The target is a PIN domain-containing protein from the TACK group.

Target sequence: MVEVHLDTDVLIDLIERKPLNEIISLMERYDFKISAVVFFEFMVGVYRTGRTYLKPLILNYIEVLPITREIADKSAEIEAELMKRGEPIDARNLMIASTAIVREAMLWTNNLKHFQRLKSYGLKLFNSRV

Starting antibody Fv, numbered sequentially along each chain: VH: DVQLQESGPSLVKPSQTLSLTCSVTGDSIKTHKWSWIRKFPGNRLEYMGFVPSYEPNVYNPSLKSRISITRDTSKNQYYLDLNSVTTEDTATYYCANHRLSYWGQGTLVTVSA VL: DIVLTQSPATLSVTPGNSVSLSCRASQSISFYLHWYQQKSHESPRLLIKYASILNSGIPSRFSGSGSGTDFTLSINSVETEDFGMYFCQQAYTENYTFGGGTKLEIK

Computed backbone of the complex, before any changes:
Amino acid sequence: MVEVHLDTDVLIDLIERKPLNEIISLMERYDFKISAVVFFEFMVGVYRTGRTYLKPLILNYIEVLPITREIADKSAEIEAELMKRGEPIDARNLMIASTAIVREAMLWTNNLKHFQRLKSYGLKLFNSRV
Amino acid sequence: DVQLQESGPSLVKPSQTLSLTCSVTGDSIKTHKWSWIRKFPGNRLEYMGFVPSYEPNVYNPSLKSRISITRDTSKNQYYLDLNSVTTEDTATYYCANHRLSYWGQGTLVTVSA
Amino acid sequence: DIVLTQSPATLSVTPGNSVSLSCRASQSISFYLHWYQQKSHESPRLLIKYASILNSGIPSRFSGSGSGTDFTLSINSVETEDFGMYFCQQAYTENYTFGGGTKLEIK
Repeated sequence: MVEVHLDTDVLIDLIERKPLNEIISLMERYDFKISAVVFFEFMVGVYRTGRTYLKPLILNYIEVLPITREIADKSAEIEAELMKRGEPIDARNLMIASTAIVREAMLWTNNLKHFQRLKSYGLKLFNSRV
Repeated sequence: DVQLQESGPSLVKPSQTLSLTCSVTGDSIKTHKWSWIRKFPGNRLEYMGFVPSYEPNVYNPSLKSRISITRDTSKNQYYLDLNSVTTEDTATYYCANHRLSYWGQGTLVTVSA
Repeated sequence: DIVLTQSPATLSVTPGNSVSLSCRASQSISFYLHWYQQKSHESPRLLIKYASILNSGIPSRFSGSGSGTDFTLSINSVETEDFGMYFCQQAYTENYTFGGGTKLEIK
């Protein structure tokens, strides 16, 4: 089963907008994970809107990956290179990408153009349109 | 297809530790969550808990600190340890995947003096 | 804990007839309920997932319905191999719970 990491917008779309039969079909083909950064961003929305019923579902159906020393180190290495090129990236997006890079997993994002510059650092992007 | 098989002793004395092994074939245990379930005499099923890849283990609160679920990814096995057993722990023990769609065949463990 | 109450405890049926088994949850679990069959000396077998989705390889005479707190497993035209125990299981929280079971037996 292929490991696929979700960014925050994709997670919202899957949890809140996709039909159940489509979600189940995807879960039978892919092993979905999120970084702790994505979990943080999603849960801010949950607590702000009082939709706390979503928390048990996330915890049961999606594994939350920690930001490890290895992931933090990879993120710092990449950011330093991007800063030399005058192209720094938001720390949250970088840590999301670095989690997928260290795991050798694909990242599912609607912001493909934004993340494409990280492919040279080992990021693989999930093509959901196939 | 995923296959699971329980192994371990069929008889354990009270106050001892019940220790079981689940051997998994057809998938790696490295990146998934893996469960233990037991069935008591009288057909009552109890979910005992699971070992995840990266998060802390989740255990049934009724088992408190008596339960430990561990894994050895090099052997593709995971384990149940249940401490300080009593006769009330007599049950058929099953290993299963997290979604409970693949089950081992089960092993009866009797706790008796 | 989310308590699941199954009824009836025992259901006697003549092969060829249809039956319905009930599972009631102590709180809403949306559609996060699964149904299992367990025959003597066998492991539980997943029949229905997410209240209504037939698991791969399960005969179409089995169906599930309901959401929220009230769920039903239906068996159309019971066959002799269908006798055994049936359990519901909530998968809303990580602390899964099972119903007490319904024994389906020959009348």

All structures and binding effects here are computed predictions, not measurements.

VL T93G — predicted call: much worse. This CDR-L3 threonine only grazes target P56 and N60, and glycine adds a backbone hydrogen bond to N60. However, VL Y92 loses its hydrogen bond to the target Y53 backbone, and VL E94 comes off N60. Glycine probably loosens a loop that positions both neighbours.

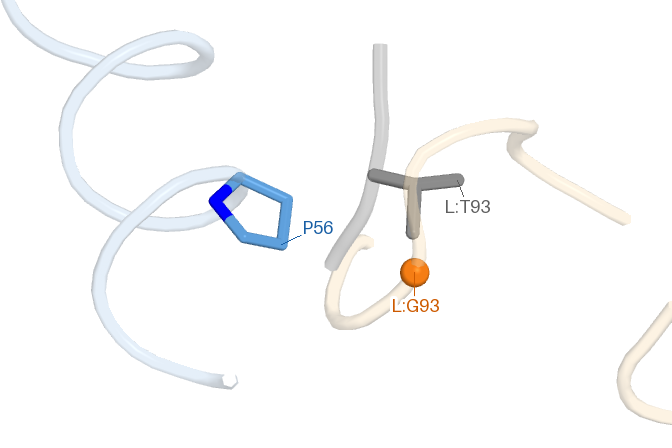
VL T93G near target P56, with the old side chain gray, the new one orange and target residues blue. In every panel, a dashed line is a polar contact in that particular model; only those that persist from model to model count as bonds in the text.

Predicted affinity for the VL Y32D+Y92S variant goes down sharply. VL Y32 in CDR-L1 lies against target L57 and Y61, while VL Y92 covers P56 and L57 and bonds to the Y53 backbone. With both rings replaced by small polar groups, the model cannot place the binder reliably. Uncovering this hydrophobic patch is a likely cause, though the two mutations cannot be separated.

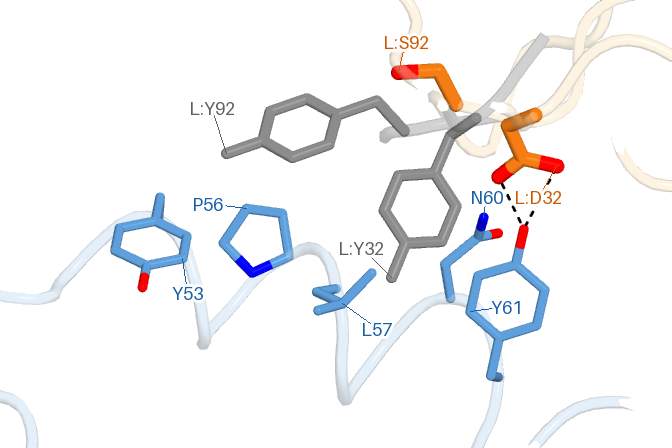
VL Y32D+Y92S with target Y53, P56, L57, N60 and Y61.

Model output for VL F31W: impaired binding to the target. Either ring at this CDR-L1 position rests on target L20, so the larger indole finds no new partner. Meanwhile the bond from VL Y92 to target Y53 disappears, suggesting that the bulk disturbs nearby packing.

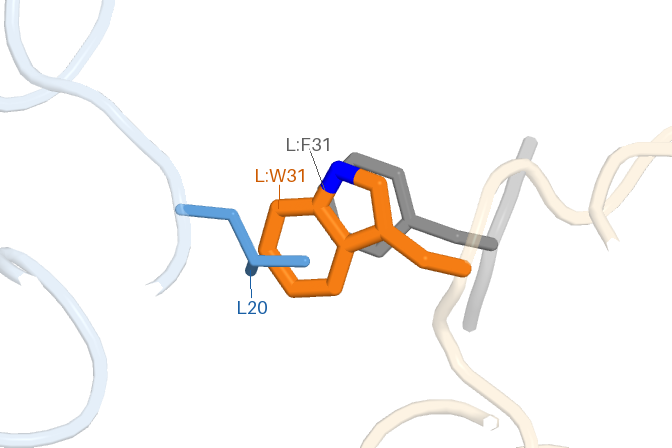
VL F31W beside target L20.

VL Y32R — predicted call: much worse. The tyrosine's packing against target L57 and Y61 gives way to an uncertain binding mode, this time from a single mutation. A flexible, charged side chain is presumably a poor substitute for a ring on this nonpolar surface.

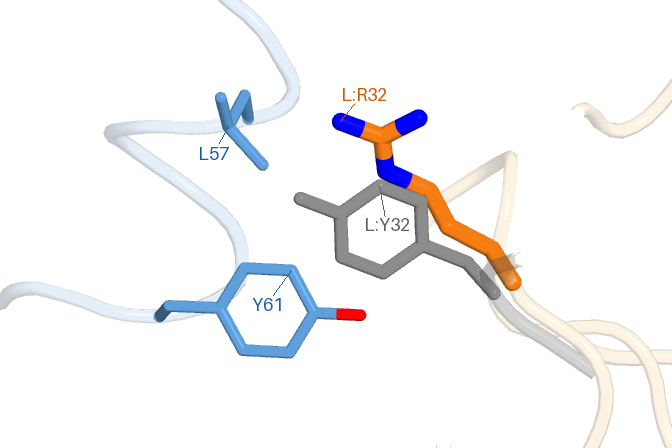
VL Y32R with target L57 and Y61.

Predicted affinity for the VH S53N variant goes down. The CDR-H2 serine makes a backbone hydrogen bond with target E63, which asparagine merely brushes. VH T31 also loses its backbone bond to target K33, and packing on E63 and V64 thins. The larger side chain may fit poorly against this target strand.

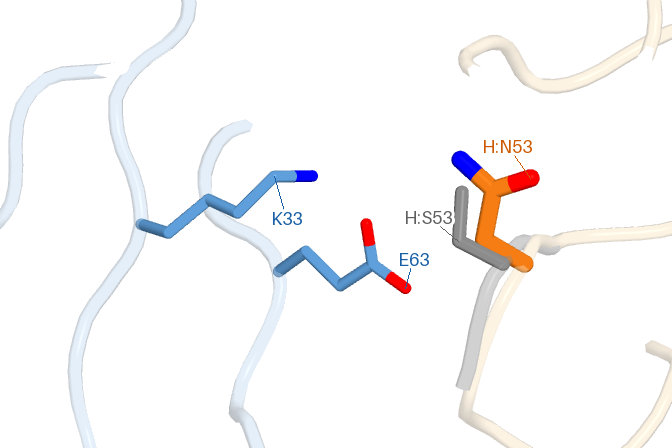
VH S53N with target K33 and E63.

Model output for VL Y32W: impaired binding to the target. Tryptophan keeps the packing on target L57 and Y61, and CDR-H3 gains contacts with N60 and M27, but VL Y92 again loses its bond to Y53. Keeping a ring seems to soften the penalty relative to arginine without matching tyrosine's fit.

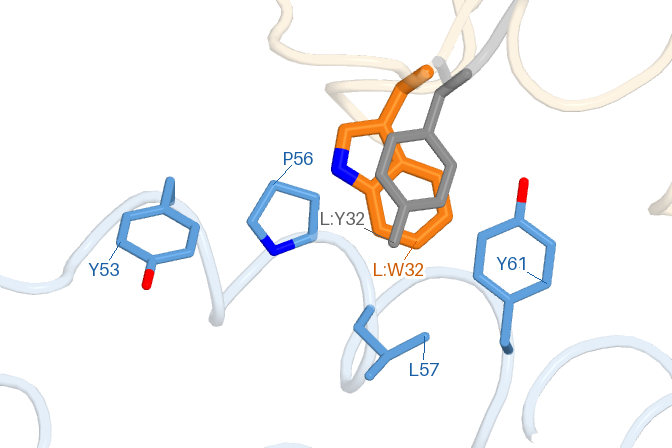
VL Y32W with target Y53, P56, L57 and Y61.

VH E55S — predicted call: no real difference. This CDR-H2 glutamate lies against target E63 and V64, putting two negative charges close together. Serine removes that pairing and makes a backbone hydrogen bond to E63, which VH S53 also bonds to. The lost packing may offset these gains, and the starting design remains the best so far.

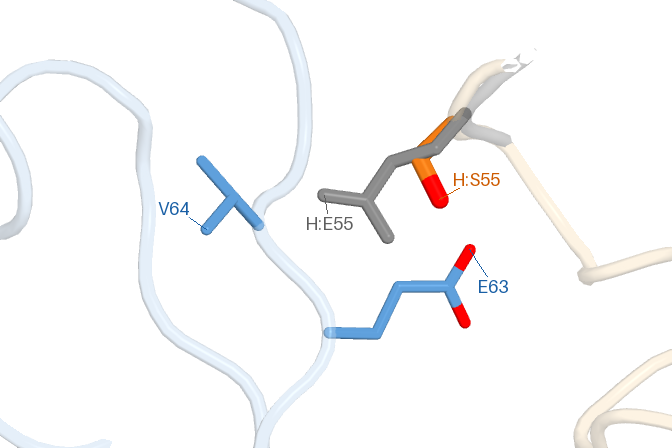
VH E55S with target E63 and V64.

Predicted affinity for the VH P52A variant goes up. The CDR-H2 proline hardly reaches target E63, and alanine has no consistent contact. Backbone bonds from VH T31 to target K33 and from VH S53 to E63 are actually lost, so the contacts do not explain the gain. Removing proline may let the loop relax. This becomes the best design so far.

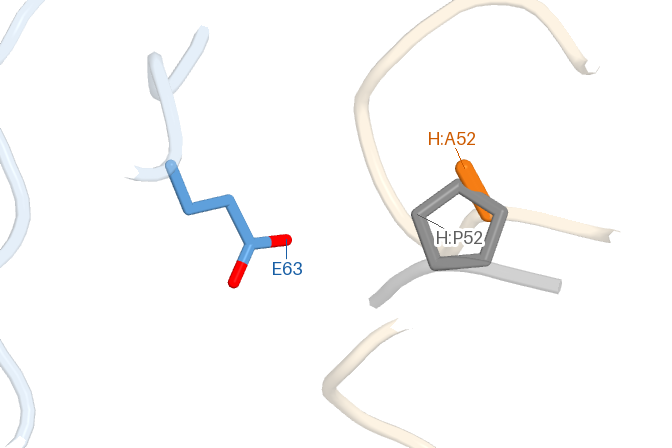
VH P52A near target E63.

Model output for VL E94I: severely impaired binding to the target. At this CDR-L3 position, isoleucine sits against target L59 and N60 just as glutamate does. CDR-H3 gains hydrogen bonds to the target backbone, while VH E55 leaves E63 and V64. Those shifts hardly explain so large a drop, though a branched, nonpolar residue may suit this loop poorly.

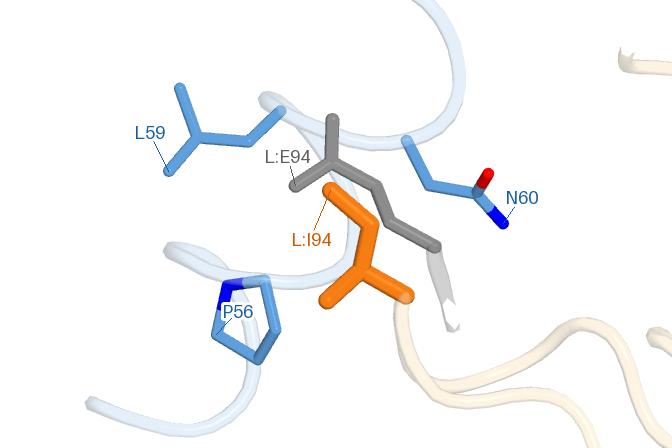
VL E94I with target P56, L59 and N60.

VL I53M — predicted call: no real difference. The CDR-L2 isoleucine has only a glancing contact with target I24, and the longer methionine settles against it. That extra contact apparently adds little, and the mutation is not kept.

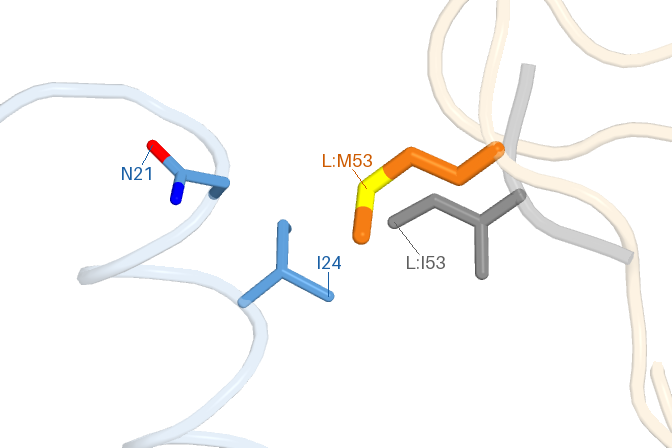
VL I53M with target N21 and I24.

Predicted affinity for the VH R99Q variant goes up. In CDR-H3, glutamine preserves both of arginine's contacts, a hydrogen bond to the target N60 backbone and packing on Y61. VL Y32 trades target Y61 for packing and a hydrogen bond at Y53, and VH H32 gains a backbone bond to E63, although VH H98 loses a bond to N60. A shorter, neutral donor may let the interface seat better. The best design so far now carries VH P52A+R99Q.

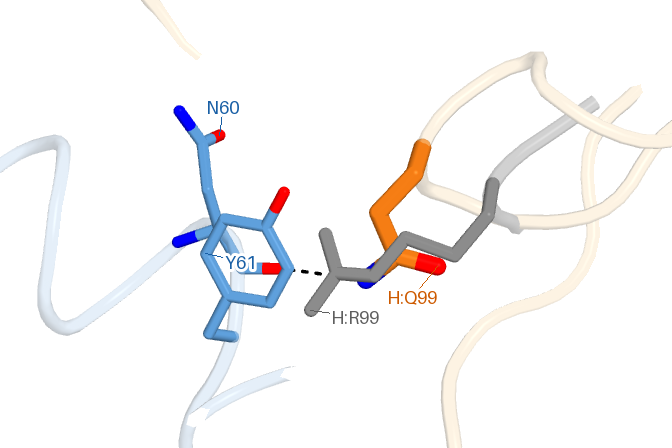
VH R99Q with target N60 and Y61.

Model output for VH S53P: impaired binding to the target. Serine now only skims target E63, whereas proline presses against it, and VH T31 regains its bond to target K33. In exchange, backbone bonds from VH H32 to E63 and VL A91 to N60 go, as does VH Y54's packing on R103. Like asparagine, proline may upset how CDR-H2 sits.

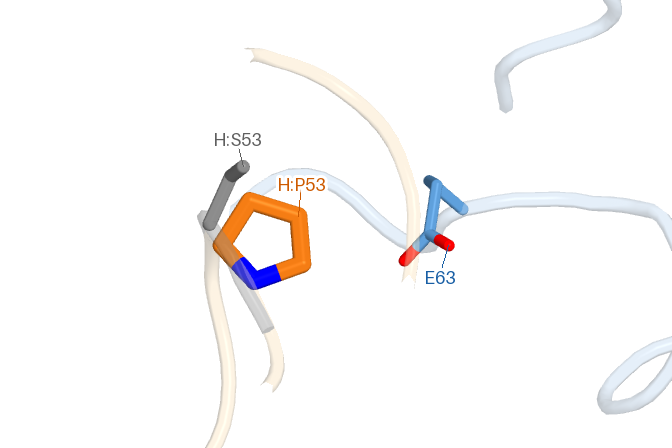
VH S53P beside target E63.

VH H32N+E55K — predicted call: worse. Asparagine in CDR-H1 keeps histidine's backbone bond to target E63. Lysine gives up glutamate's packing on V64 and finds no stable partner, despite the acidic E63 nearby. Contacts with target R103, L59 and N60 are also lost, and neither mutation can be blamed alone.

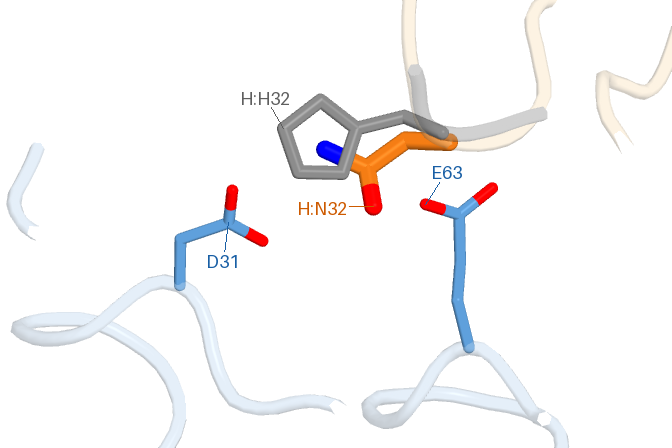
VH H32N with target D31 and E63.

Predicted affinity for the VH K33I + VL Y32F variant goes down sharply. The CDR-H1 lysine bonds to the target L59 backbone, whereas isoleucine only leans on E63. Phenylalanine keeps the packing on target Y53, P56 and L57 but loses tyrosine's bonds to the Y53 and L57 backbones. New hydrogen bonds from VH T31 and S53 do not compensate. Both mutations remove side-chain donors, so either could be responsible.

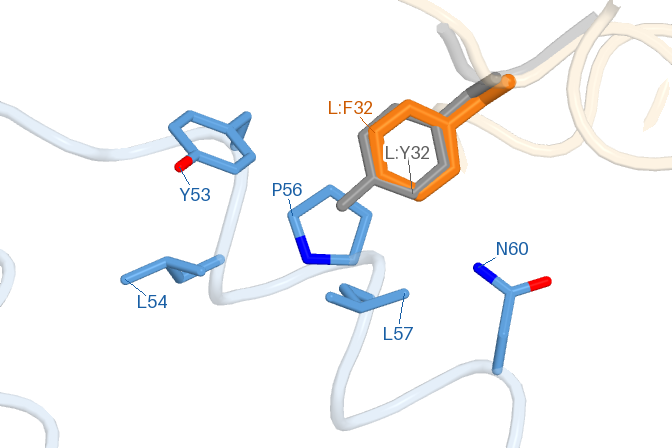
VL Y32F with target Y53, L54, P56, L57 and N60.

Model output for VH E55W: impaired binding to the target. Glutamate touches target V64, while tryptophan covers V64 and P66 and bonds to the V64 backbone. Yet VH Y54 stops packing on target R103, VL E94 leaves L59, and VL Y96 loses its bond to N60. Since serine was tolerated here, the bulk may be displacing more useful contacts.

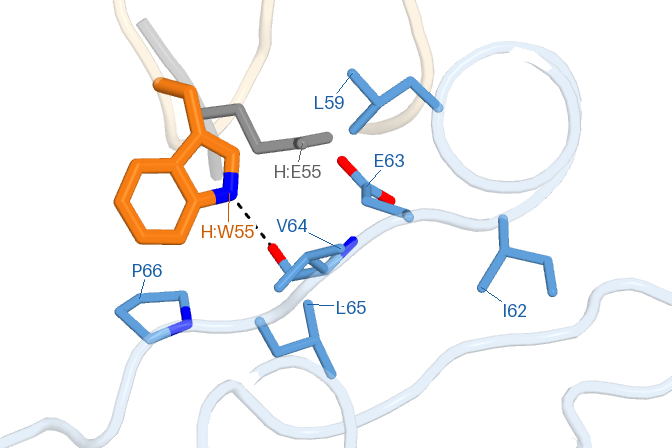
VH E55W along target L59 and I62 to P66.

VH Y54S — predicted call: much worse. This CDR-H2 tyrosine spans target E63, L65, P66 and R103 and hydrogen bonds to R103. Serine reaches only E63, and its new hydrogen bonds there do not rescue the design. The ring's broad coverage appears to be worth more than extra polar contacts.

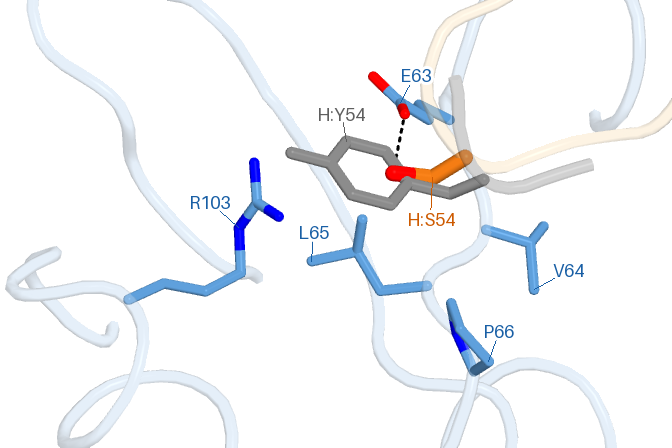
VH Y54S with target E63, V64, L65, P66 and R103.

Predicted affinity for the VL Y50L+A91S variant goes up. In CDR-L2, leucine keeps tyrosine's contacts with target I24 and Y61 and exchanges L57 for L20, a plausible match for these nonpolar helical residues. In CDR-L3, serine keeps alanine's backbone bond to N60 and adds one through its hydroxyl, although VL Y96 loses its own bond there. VH E55 also gains a bond to the target V64 backbone. The credit cannot be divided, and both mutations are kept.

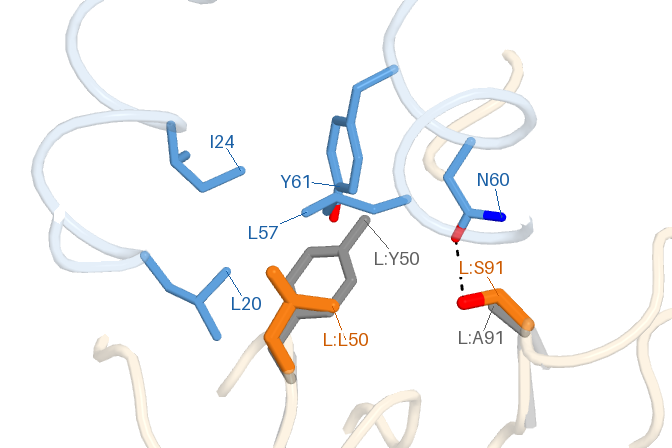
VL Y50L+A91S with target L20, I24, L57, N60 and Y61.

The best design overall combines VH P52A+R99Q with VL Y50L+A91S. It has a confidently modelled interface and is predicted to bind far better than the starting antibody.

Final sequence: VH: DVQLQESGPSLVKPSQTLSLTCSVTGDSIKTHKWSWIRKFPGNRLEYMGFVASYEPNVYNPSLKSRISITRDTSKNQYYLDLNSVTTEDTATYYCANHQLSYWGQGTLVTVSA VL: DIVLTQSPATLSVTPGNSVSLSCRASQSISFYLHWYQQKSHESPRLLIKLASILNSGIPSRFSGSGSGTDFTLSINSVETEDFGMYFCQQSYTENYTFGGGTKLEIK

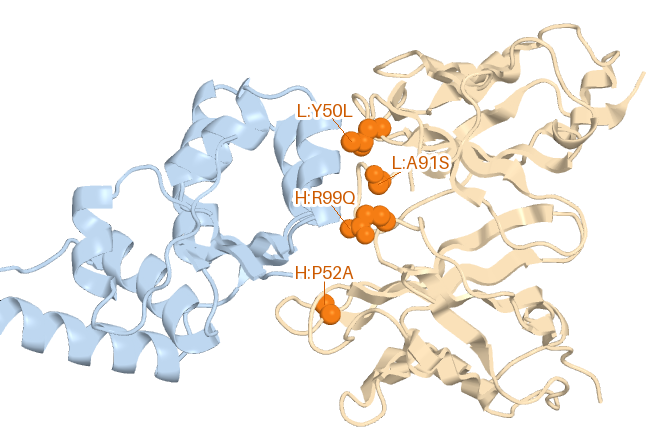
The final complex, with the target pale blue, the binder pale orange and mutated side chains as orange spheres.

For this target, the predictions favor two tyrosines that both pack and hydrogen bond: VL Y32 over target Y53, P56 and L57, and VH Y54 across E63, L65, P66 and R103. Between them they favor polar groups, with neutral VH Q99 bonding to the N60 backbone. VL S91 at N60 and VH K33 at the L59 backbone fit that picture, though both were changed only in pairs. Nonpolar VL F31 and L50 cover target L20 and I24, beside an untested salt bridge from VL K49 to E28.

The predictions also favor small residues in CDR-H2, alanine at VH 52 and serine at VH 53, and keeping VL T93 and E94. They argue against charge at VL 32, proline at VH 52 or 53, and tryptophan at VL 31, VL 32 or VH 55. An added contact is not enough if it costs the neighbouring residues theirs.